Client: My target is a bacterial DUF5615 domain-containing protein: MHKLLFDNNISHRVLSKIADIFPNSLHVMLKNLDESTDLEVWRYAKIHGFAIVTKDSDFNDLAIYRGIPPKIIWIKLGNCKVDAIATVLRENYESIIEFLDDEVSAILEI

The starting design is an 86-residue minibinder: NNPSGKLSPEERALSPMRRMRLAALLIRLLAERMKKKGYALNDPDFQAAVEELERGAETGDKEAFKAAEERVRAFIKKKAGPYIEQ

Computed backbone of the complex, before any changes:
């Protein structure tokens, strides 16, 4: 149901680590978006029904001006291994699903 | 106990009301960045809309929050279209 599009600042190796909870997720490099602008990535996510997962704040302004969809999951772990990102997503799964189903919130900070 | 029903610090960080407060904060930070770039958002109607947004976040009133957010977005687009359309 819910699927995630991981920005280039997160390792593509995350996909295999969360496949059991978000099986239809992608990384921007798999769609040749890794050198695309944030707006192009944002538009792709909107069109194809993804929520964006990123470590920086660049998508927050897009969510403000343009609204939802897509929703933004903003990871604030700093420099961290991909396992830490996968762990945070897994440990907060129920809260993330509630956020993704919410008709109001555009940005979830983790 | 926890007779107040308070969430843990981590659960509070992910709550619906916290997400609304985050959005309000990010809008204020965006307005400051736009002001530094010469796109002033000091219109009294904009300030009122942001205050309504913050009140919705504090009370958990999703409908009030959504209505205020739409007004804020409209003001930002109107006053700072060139900044947004990069």
């Amino acid at each position: 149901m819910h699927k995630l599009l991981f920005d280039n600042n997160i390792s593509h190796r995350v996909l295999s680590k969360i496949a059991d909870i978000f099986p239809n997720s992608l990384h921007v490099m798999l769609k040749n978006l890794d050198e695309s602008t944030d707006l192009e990535v944002w538009r792709y996510a909107k069109i194809h029904g993804f929520a964006i997962v990123t470590k920086d704040s660049d998508f927050n302004d897009l969510a403000i001006y343009r609204g939802i969809p897509p929703k933004i999951i903003w990871i604030k772990l700093g420099n961290c291994k991909v396992d830490a990102i996968a762990t945070v997503l897994r440990e907060n799964y129920e809260s993330i699903i509630e956020f993704l189903d919410d008709e109001v919130s555009a940005i979830l900070e983790i | 106990n926890n007779p107040s029903g308070k969430l843990s610090p981590e659960e509070r960080a992910l709550s619906p009301m916290r997400r609304m407060r985050l959005a309000a904060l990010l809008i204020r930070l965006l307005a400051e960045r736009m002001k530094k770039k010469g796109y002033a958002l000091n219109d009294p109607d904009f300030q009122a809309a942001v205050e309504e947004l913050e009140r919705g976040a504090e009370t958990g009133d999703k409908e009030a929050f959504k209505a205020a957010e739409e007004r804020v977005r409209a003001f930002i687009k109107k006053k700072a279209g060139p900044y947004i359309e990069q």

What does the site look like?

Consultant: The structures and binding effects discussed here are all computed rather than measured. The binder meets the target with helices 1 and 3. At one end, a target helix presents Ile64 and Tyr65, flanked by Asn60, Asp61 and Arg66. At the other, the target's acidic Glu98 and Asp102 lie near a loop bearing Val104, which leads into a strand with Ile107 and Leu108.

Client: For the first round, is there any binding penalty from S15L?

Consultant: None; it's a predicted bonus. Ser15, in binder helix 1, has no steady target contact, while leucine grazes target Ser95. Leucine also favors helices, which may matter more than so light a touch. This variant becomes the parent sequence, the best so far, on which the next edit is made and judged.

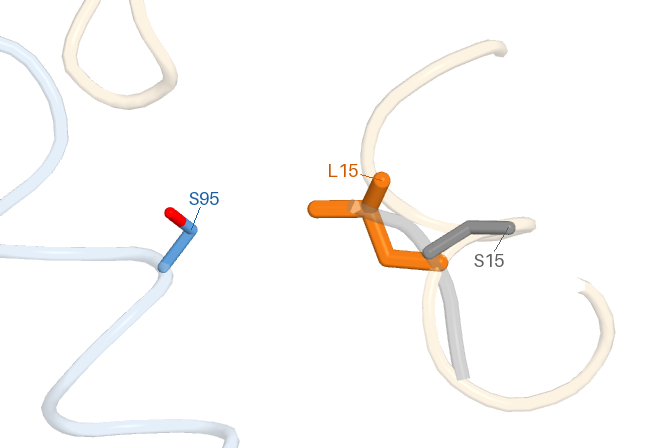
S15L beside target Ser95, with the old side chain gray, the new one orange and the target's residues blue. Each close-up shows one of several predicted models, with close polar atoms joined by dashes; only those that persist from model to model count as bonds in the text.

Client: Does the G5N+R12P variant enhance binding to the target?

Consultant: No, it greatly reduces predicted binding, so both edits are dropped. Binder loop position 5 has no lasting contact either way. In helix 1, proline loses Arg12's faint contact with target Glu94, while binder Leu22 gains one with target Ile107. Proline may disturb the helix, but either edit could be responsible.

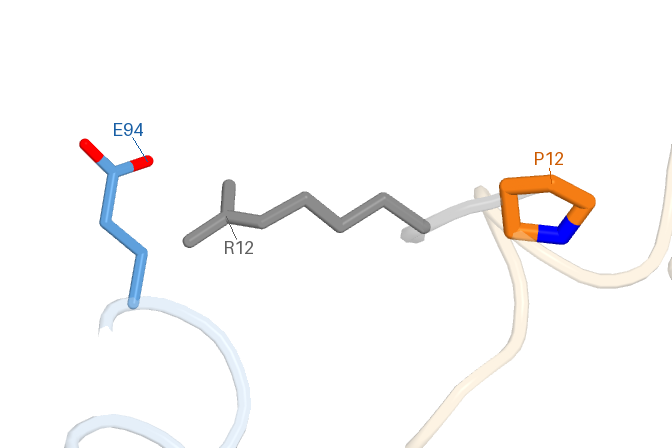
R12P, shown with target Glu94.

Client: Rate S4R+K62V as positive, negative or null for affinity.

Consultant: Strongly negative, by prediction. Binder loop position 4 stays off the target. In helix 3, valine keeps Lys62's contact with target Val104 but cannot form its salt bridge to target Asp102. That lost charge pair is the likely cause, though the edits aren't separated. Neither is kept.

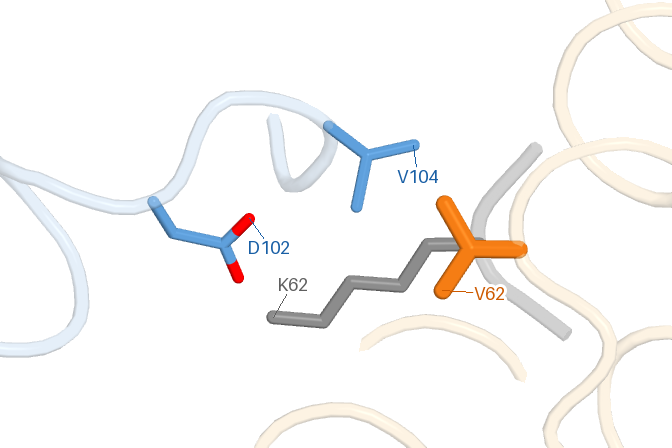
K62V, shown with target Asp102 and Val104.

Client: Is binding diminished in the L26Y variant?

Consultant: Yes, modelled binding is sharply diminished. Leu26, in binder helix 1, rests against target Asn60 and Ile107, whereas the tyrosine variant cannot be placed reliably. The larger ring may not fit there, and leucine stays.

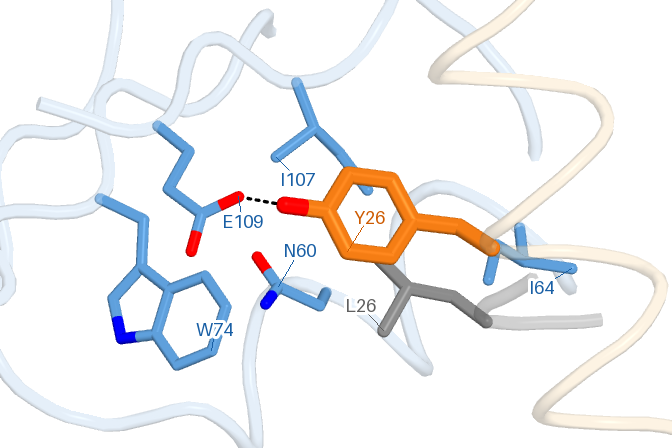
L26Y among target Asn60, Ile64, Trp74, Ile107 and Glu109.

Client: Suppose someone swapped in G5L. Would that be an upgrade?

Consultant: No, a large predicted downgrade. Binder Gly5 has no steady hold on the target, yet the variant has no dependable binding mode, so contacts don't explain it. Both variants replacing this glycine fare badly, suggesting that the loop needs its backbone freedom. Glycine stays.

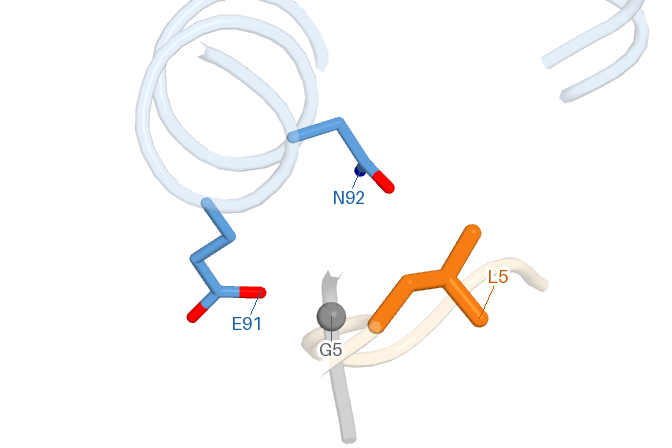
G5L, shown with target Glu91 and Asn92.

Client: Any binding penalty from R19G?

Consultant: Yes, a heavy one is expected. From binder helix 1, Arg19 forms salt bridges with target Glu98 and Asp102, lies against Phe99, Ser105 and Leu108, and hydrogen-bonds to that serine. Its charged tip and long stem suit this partly acidic, partly greasy patch. Glycine offers neither and leaves the binder's placement uncertain, so the parent sequence stands.

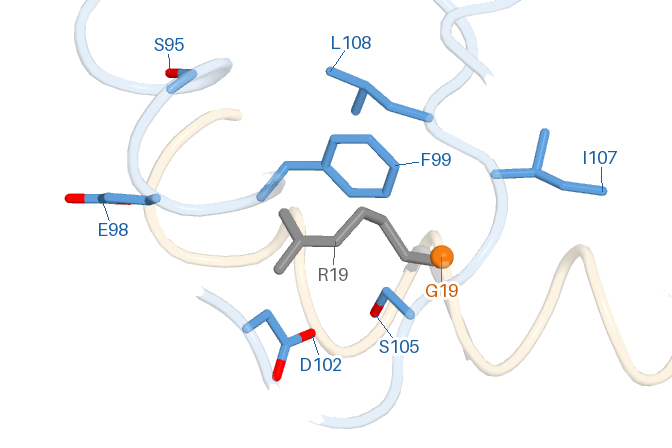
R19G with target residues including Glu98, Phe99, Asp102, Ser105 and Leu108.

Client: Does L26S enhance binding?

Consultant: No, computed binding falls steeply, and the edit is discarded. No convincing complex emerges, and serine is probably too small and polar to replace binder Leu26 against target Asn60 and Ile107. Taken with tyrosine, this suggests a need for a medium-sized hydrophobic side chain.

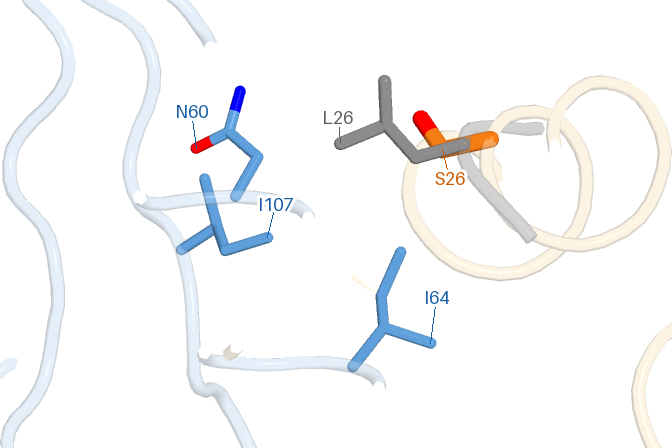
The L26S variant laid onto the earlier design's pose, with target Asn60, Ile64 and Ile107.

Client: How would you rate I84F for affinity?

Consultant: Positive, the predictions say. Ile84, in binder helix 3, touches target Tyr65; phenylalanine keeps that contact and reaches target Asp61 too, although binder Arg73 loses touch with target Gly67. A broad ring plausibly covers the tyrosine better. I84F joins the parent sequence.

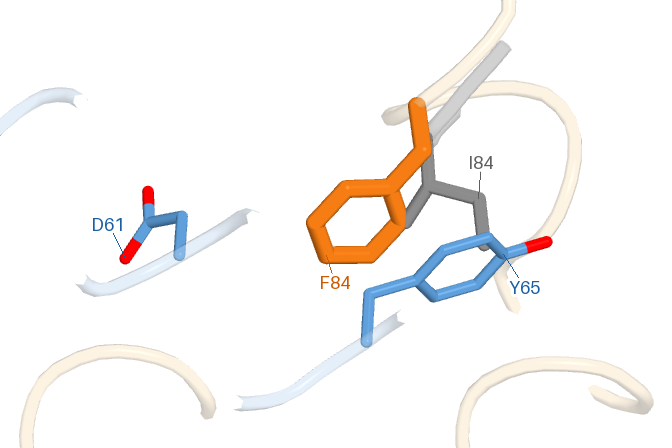
I84F beside target Asp61 and Tyr65.

Client: Is binding diminished with K66V?

Consultant: No, it is predicted to be about the same. At this position in binder helix 3, lysine and valine both lean on target Val104, so the contact seems to need only some hydrocarbon. With no clear gain, Lys66 remains.

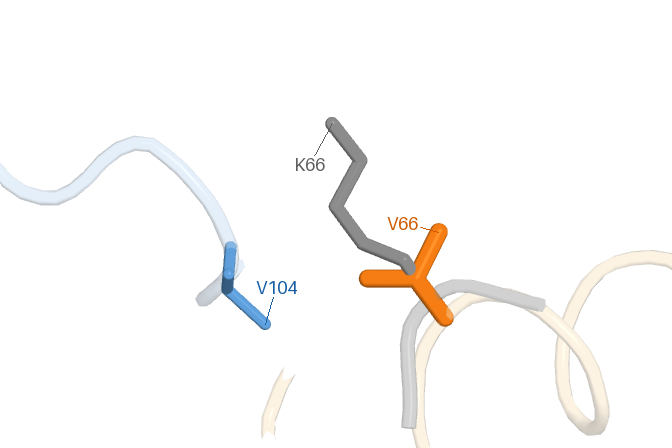
K66V beside target Val104.

Client: Would swapping in I27Q be an upgrade?

Consultant: No, a severe downgrade in modelled binding. Ile27, in binder helix 1, makes a hydrophobic contact with target Ile64, and with glutamine the docking becomes unreliable. A polar amide is probably a poor partner for that surface. Isoleucine is retained.

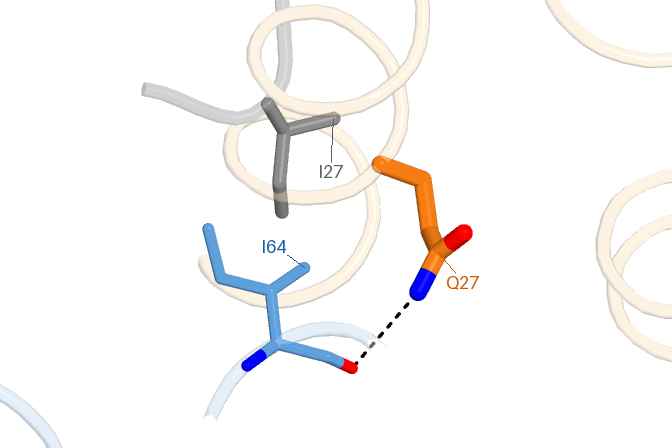
I27Q, shown with target Ile64.

Client: Does A23Y carry a binding penalty?

Consultant: None; a bonus is predicted. Ala23, in binder helix 1, makes no steady contact, but tyrosine reaches target Ile64, Ala106 and Ile107, apparently filling space between the target's helix and strand. Elsewhere, binder Arg73 gains a hydrogen bond to the backbone of target Ala63, and binder Arg19 loses its salt bridge to target Asp102. The edit is carried forward.

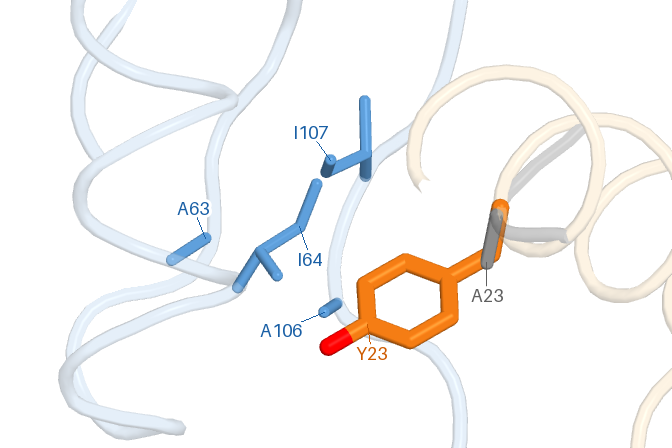
A23Y among target Ala63, Ile64, Ala106 and Ile107.

Client: Does the L30H variant enhance binding?

Consultant: No, it reduces expected binding drastically. Leu30, in binder helix 1, also sits against target Ile64, and histidine leaves no trustworthy arrangement of the two proteins. As at binder position 27, polarity seems unwelcome here. The parent sequence keeps leucine.

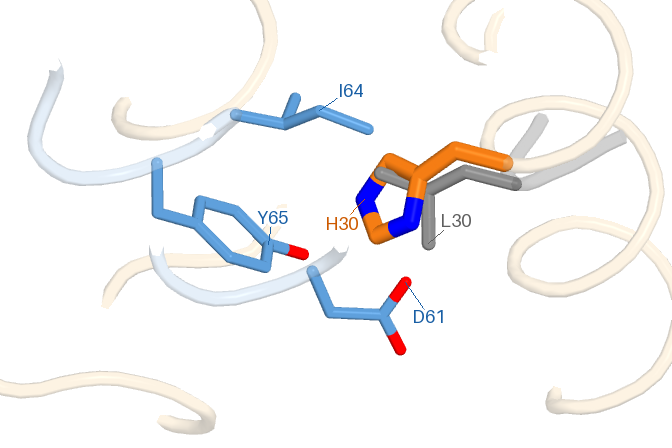
L30H, shown with target Asp61, Ile64 and Tyr65.

Client: Is F84H positive, negative or null for affinity?

Consultant: Negative, as computed. Binder His84 still meets target Tyr65 but loses Asp61. The binder also loses hydrogen bonds from Arg73 and Glu85 to target Tyr65, and Arg12's salt bridge to target Glu94. A smaller, more polar ring may seat helix 3 less well, and Phe84 stays.

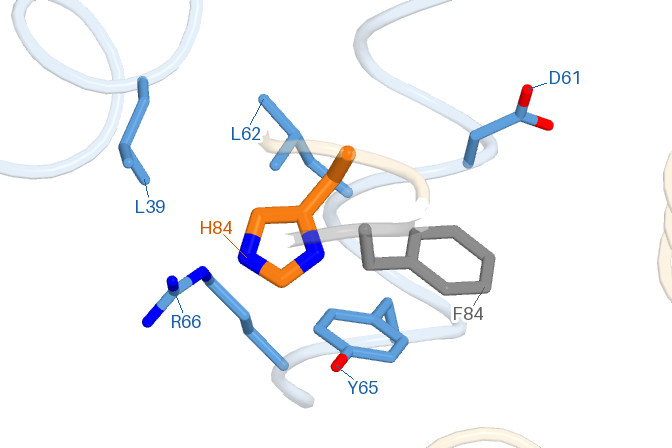
F84H with target Leu39, Asp61, Leu62, Tyr65 and Arg66.

Client: Is binding diminished in the N2Y variant?

Consultant: No, predicted binding is essentially undiminished. Asn2, in the binder's opening loop, only brushes target Glu91, and tyrosine finds no steady partner. Little changes at the interface, and the edit is left out.

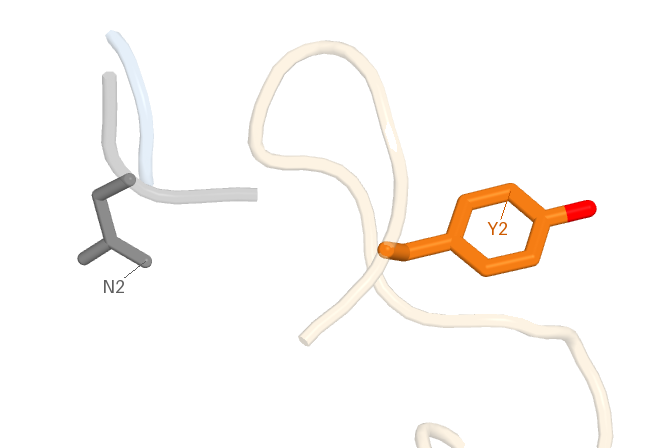
N2Y, with the old binder laid onto the new pose and no target residue close enough to draw.

Client: Suppose someone swapped in P16A+K35V. Would that be an upgrade?

Consultant: Yes, a modelled upgrade. Both sit in binder helix 1. Pro16 lightly touches target Glu98 and alanine instead skims Asp102, while binder position 35 has no steady contact either way. Binder Leu7 now settles against target Glu94 and Glu98, and binder Arg12 trades its Glu94 salt bridge for contact with Glu98. Binder Arg73 loses its hydrogen bond to target Ala63. Removing proline may let the start of the helix adjust, but neither edit can take the credit alone. Both enter the parent sequence.

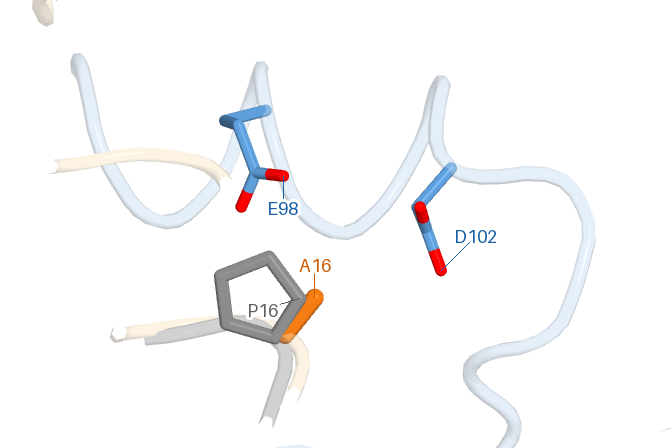
P16A, shown with target Glu98 and Asp102.

Client: Any binding penalty from F84I?

Consultant: Yes, a predicted penalty. Both side chains contact target Tyr65, but the surroundings shift. Binder Lys77 loses its contact with that tyrosine, binder Glu85 its hydrogen bond to it, and binder Leu26 its contact with target Trp74. New contacts from binder Leu30 to target Tyr65, and from binder Arg73 to target Ala63 and Arg66, apparently don't compensate. This agrees with the I84F round, and phenylalanine is kept.

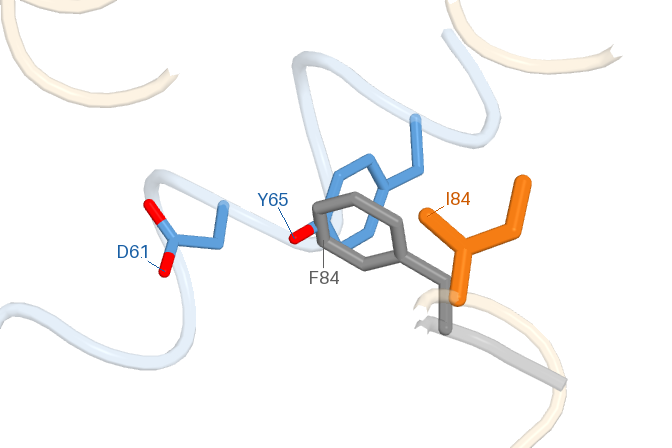
F84I beside target Asp61 and Tyr65.

Client: Does L22K enhance binding?

Consultant: No, computed binding is roughly unaltered. Leu22, in binder helix 1, lies against target Glu109, and lysine turns that into a salt bridge. Binder Arg73 gains contact with target Arg66, while binder Leu26 loses target Trp74. The new charge pair may only repay the cost of shedding water and losing packing. The edit isn't adopted.

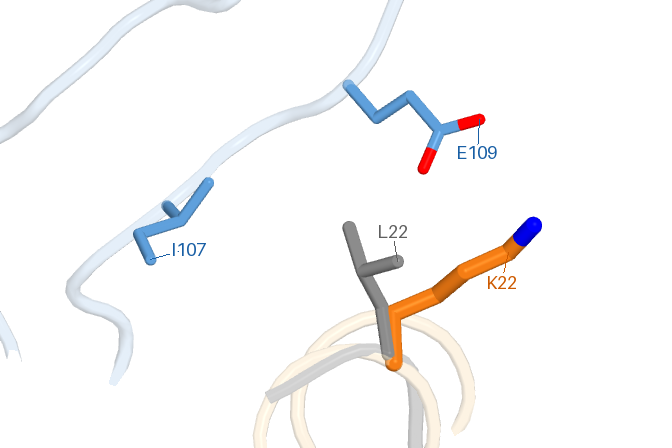
L22K, shown with target Ile107 and Glu109.

Client: Rate R33M for affinity.

Consultant: Very negative, going by the prediction. Arg33, in binder helix 1, forms a salt bridge with target Asp61, and with methionine the complex cannot be modelled with confidence. Methionine is long but neutral, so the charge is probably what matters. Arginine stays.

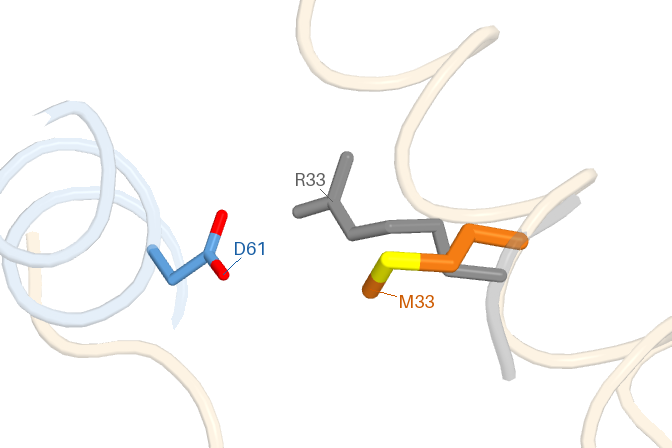
The R33M variant laid onto the earlier design's pose, with target Asp61.

Client: Which design is best overall?

Consultant: The one carrying S15L+P16A+A23Y+K35V+I84F, which has a confidently modelled interface and is predicted to bind far better than the start: NNPSGKLSPEERALLAMRRMRLYALLIRLLAERMVKKGYALNDPDFQAAVEELERGAETGDKEAFKAAEERVRAFIKKKAGPYFEQ

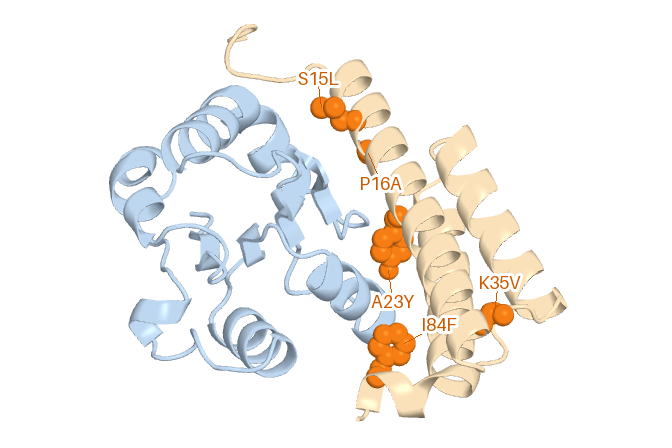
The whole final complex, with the target pale blue, the binder pale orange and the side chains that differ from the start as orange spheres.

Client: So what does this target want from a binder?

Consultant: The predictions favor a hydrophobic center with charge pairs on either side. Binder Tyr23, Leu26, Ile27 and Leu30 cover the surface around target Ile64 and Ile107, with a large aromatic at 23 and medium aliphatic side chains at the others. Against target Tyr65, binder position 84 does better with phenylalanine than with isoleucine or histidine.

Around that center, they favor positive side chains: binder Arg19 for target Glu98, Arg33 for target Asp61 and, less certainly, Lys62 for target Asp102. They also favor leucine at binder position 15 and the pair of Ala16 and Val35, while positions 2, 22 and 66 tolerate the edits tried.

They argue against removing those positive charges, putting polar side chains at binder positions 26, 27 or 30, or crowding 26 with a large ring. Replacing Gly5 also looks risky, as may proline at 12, though that edit is never seen alone.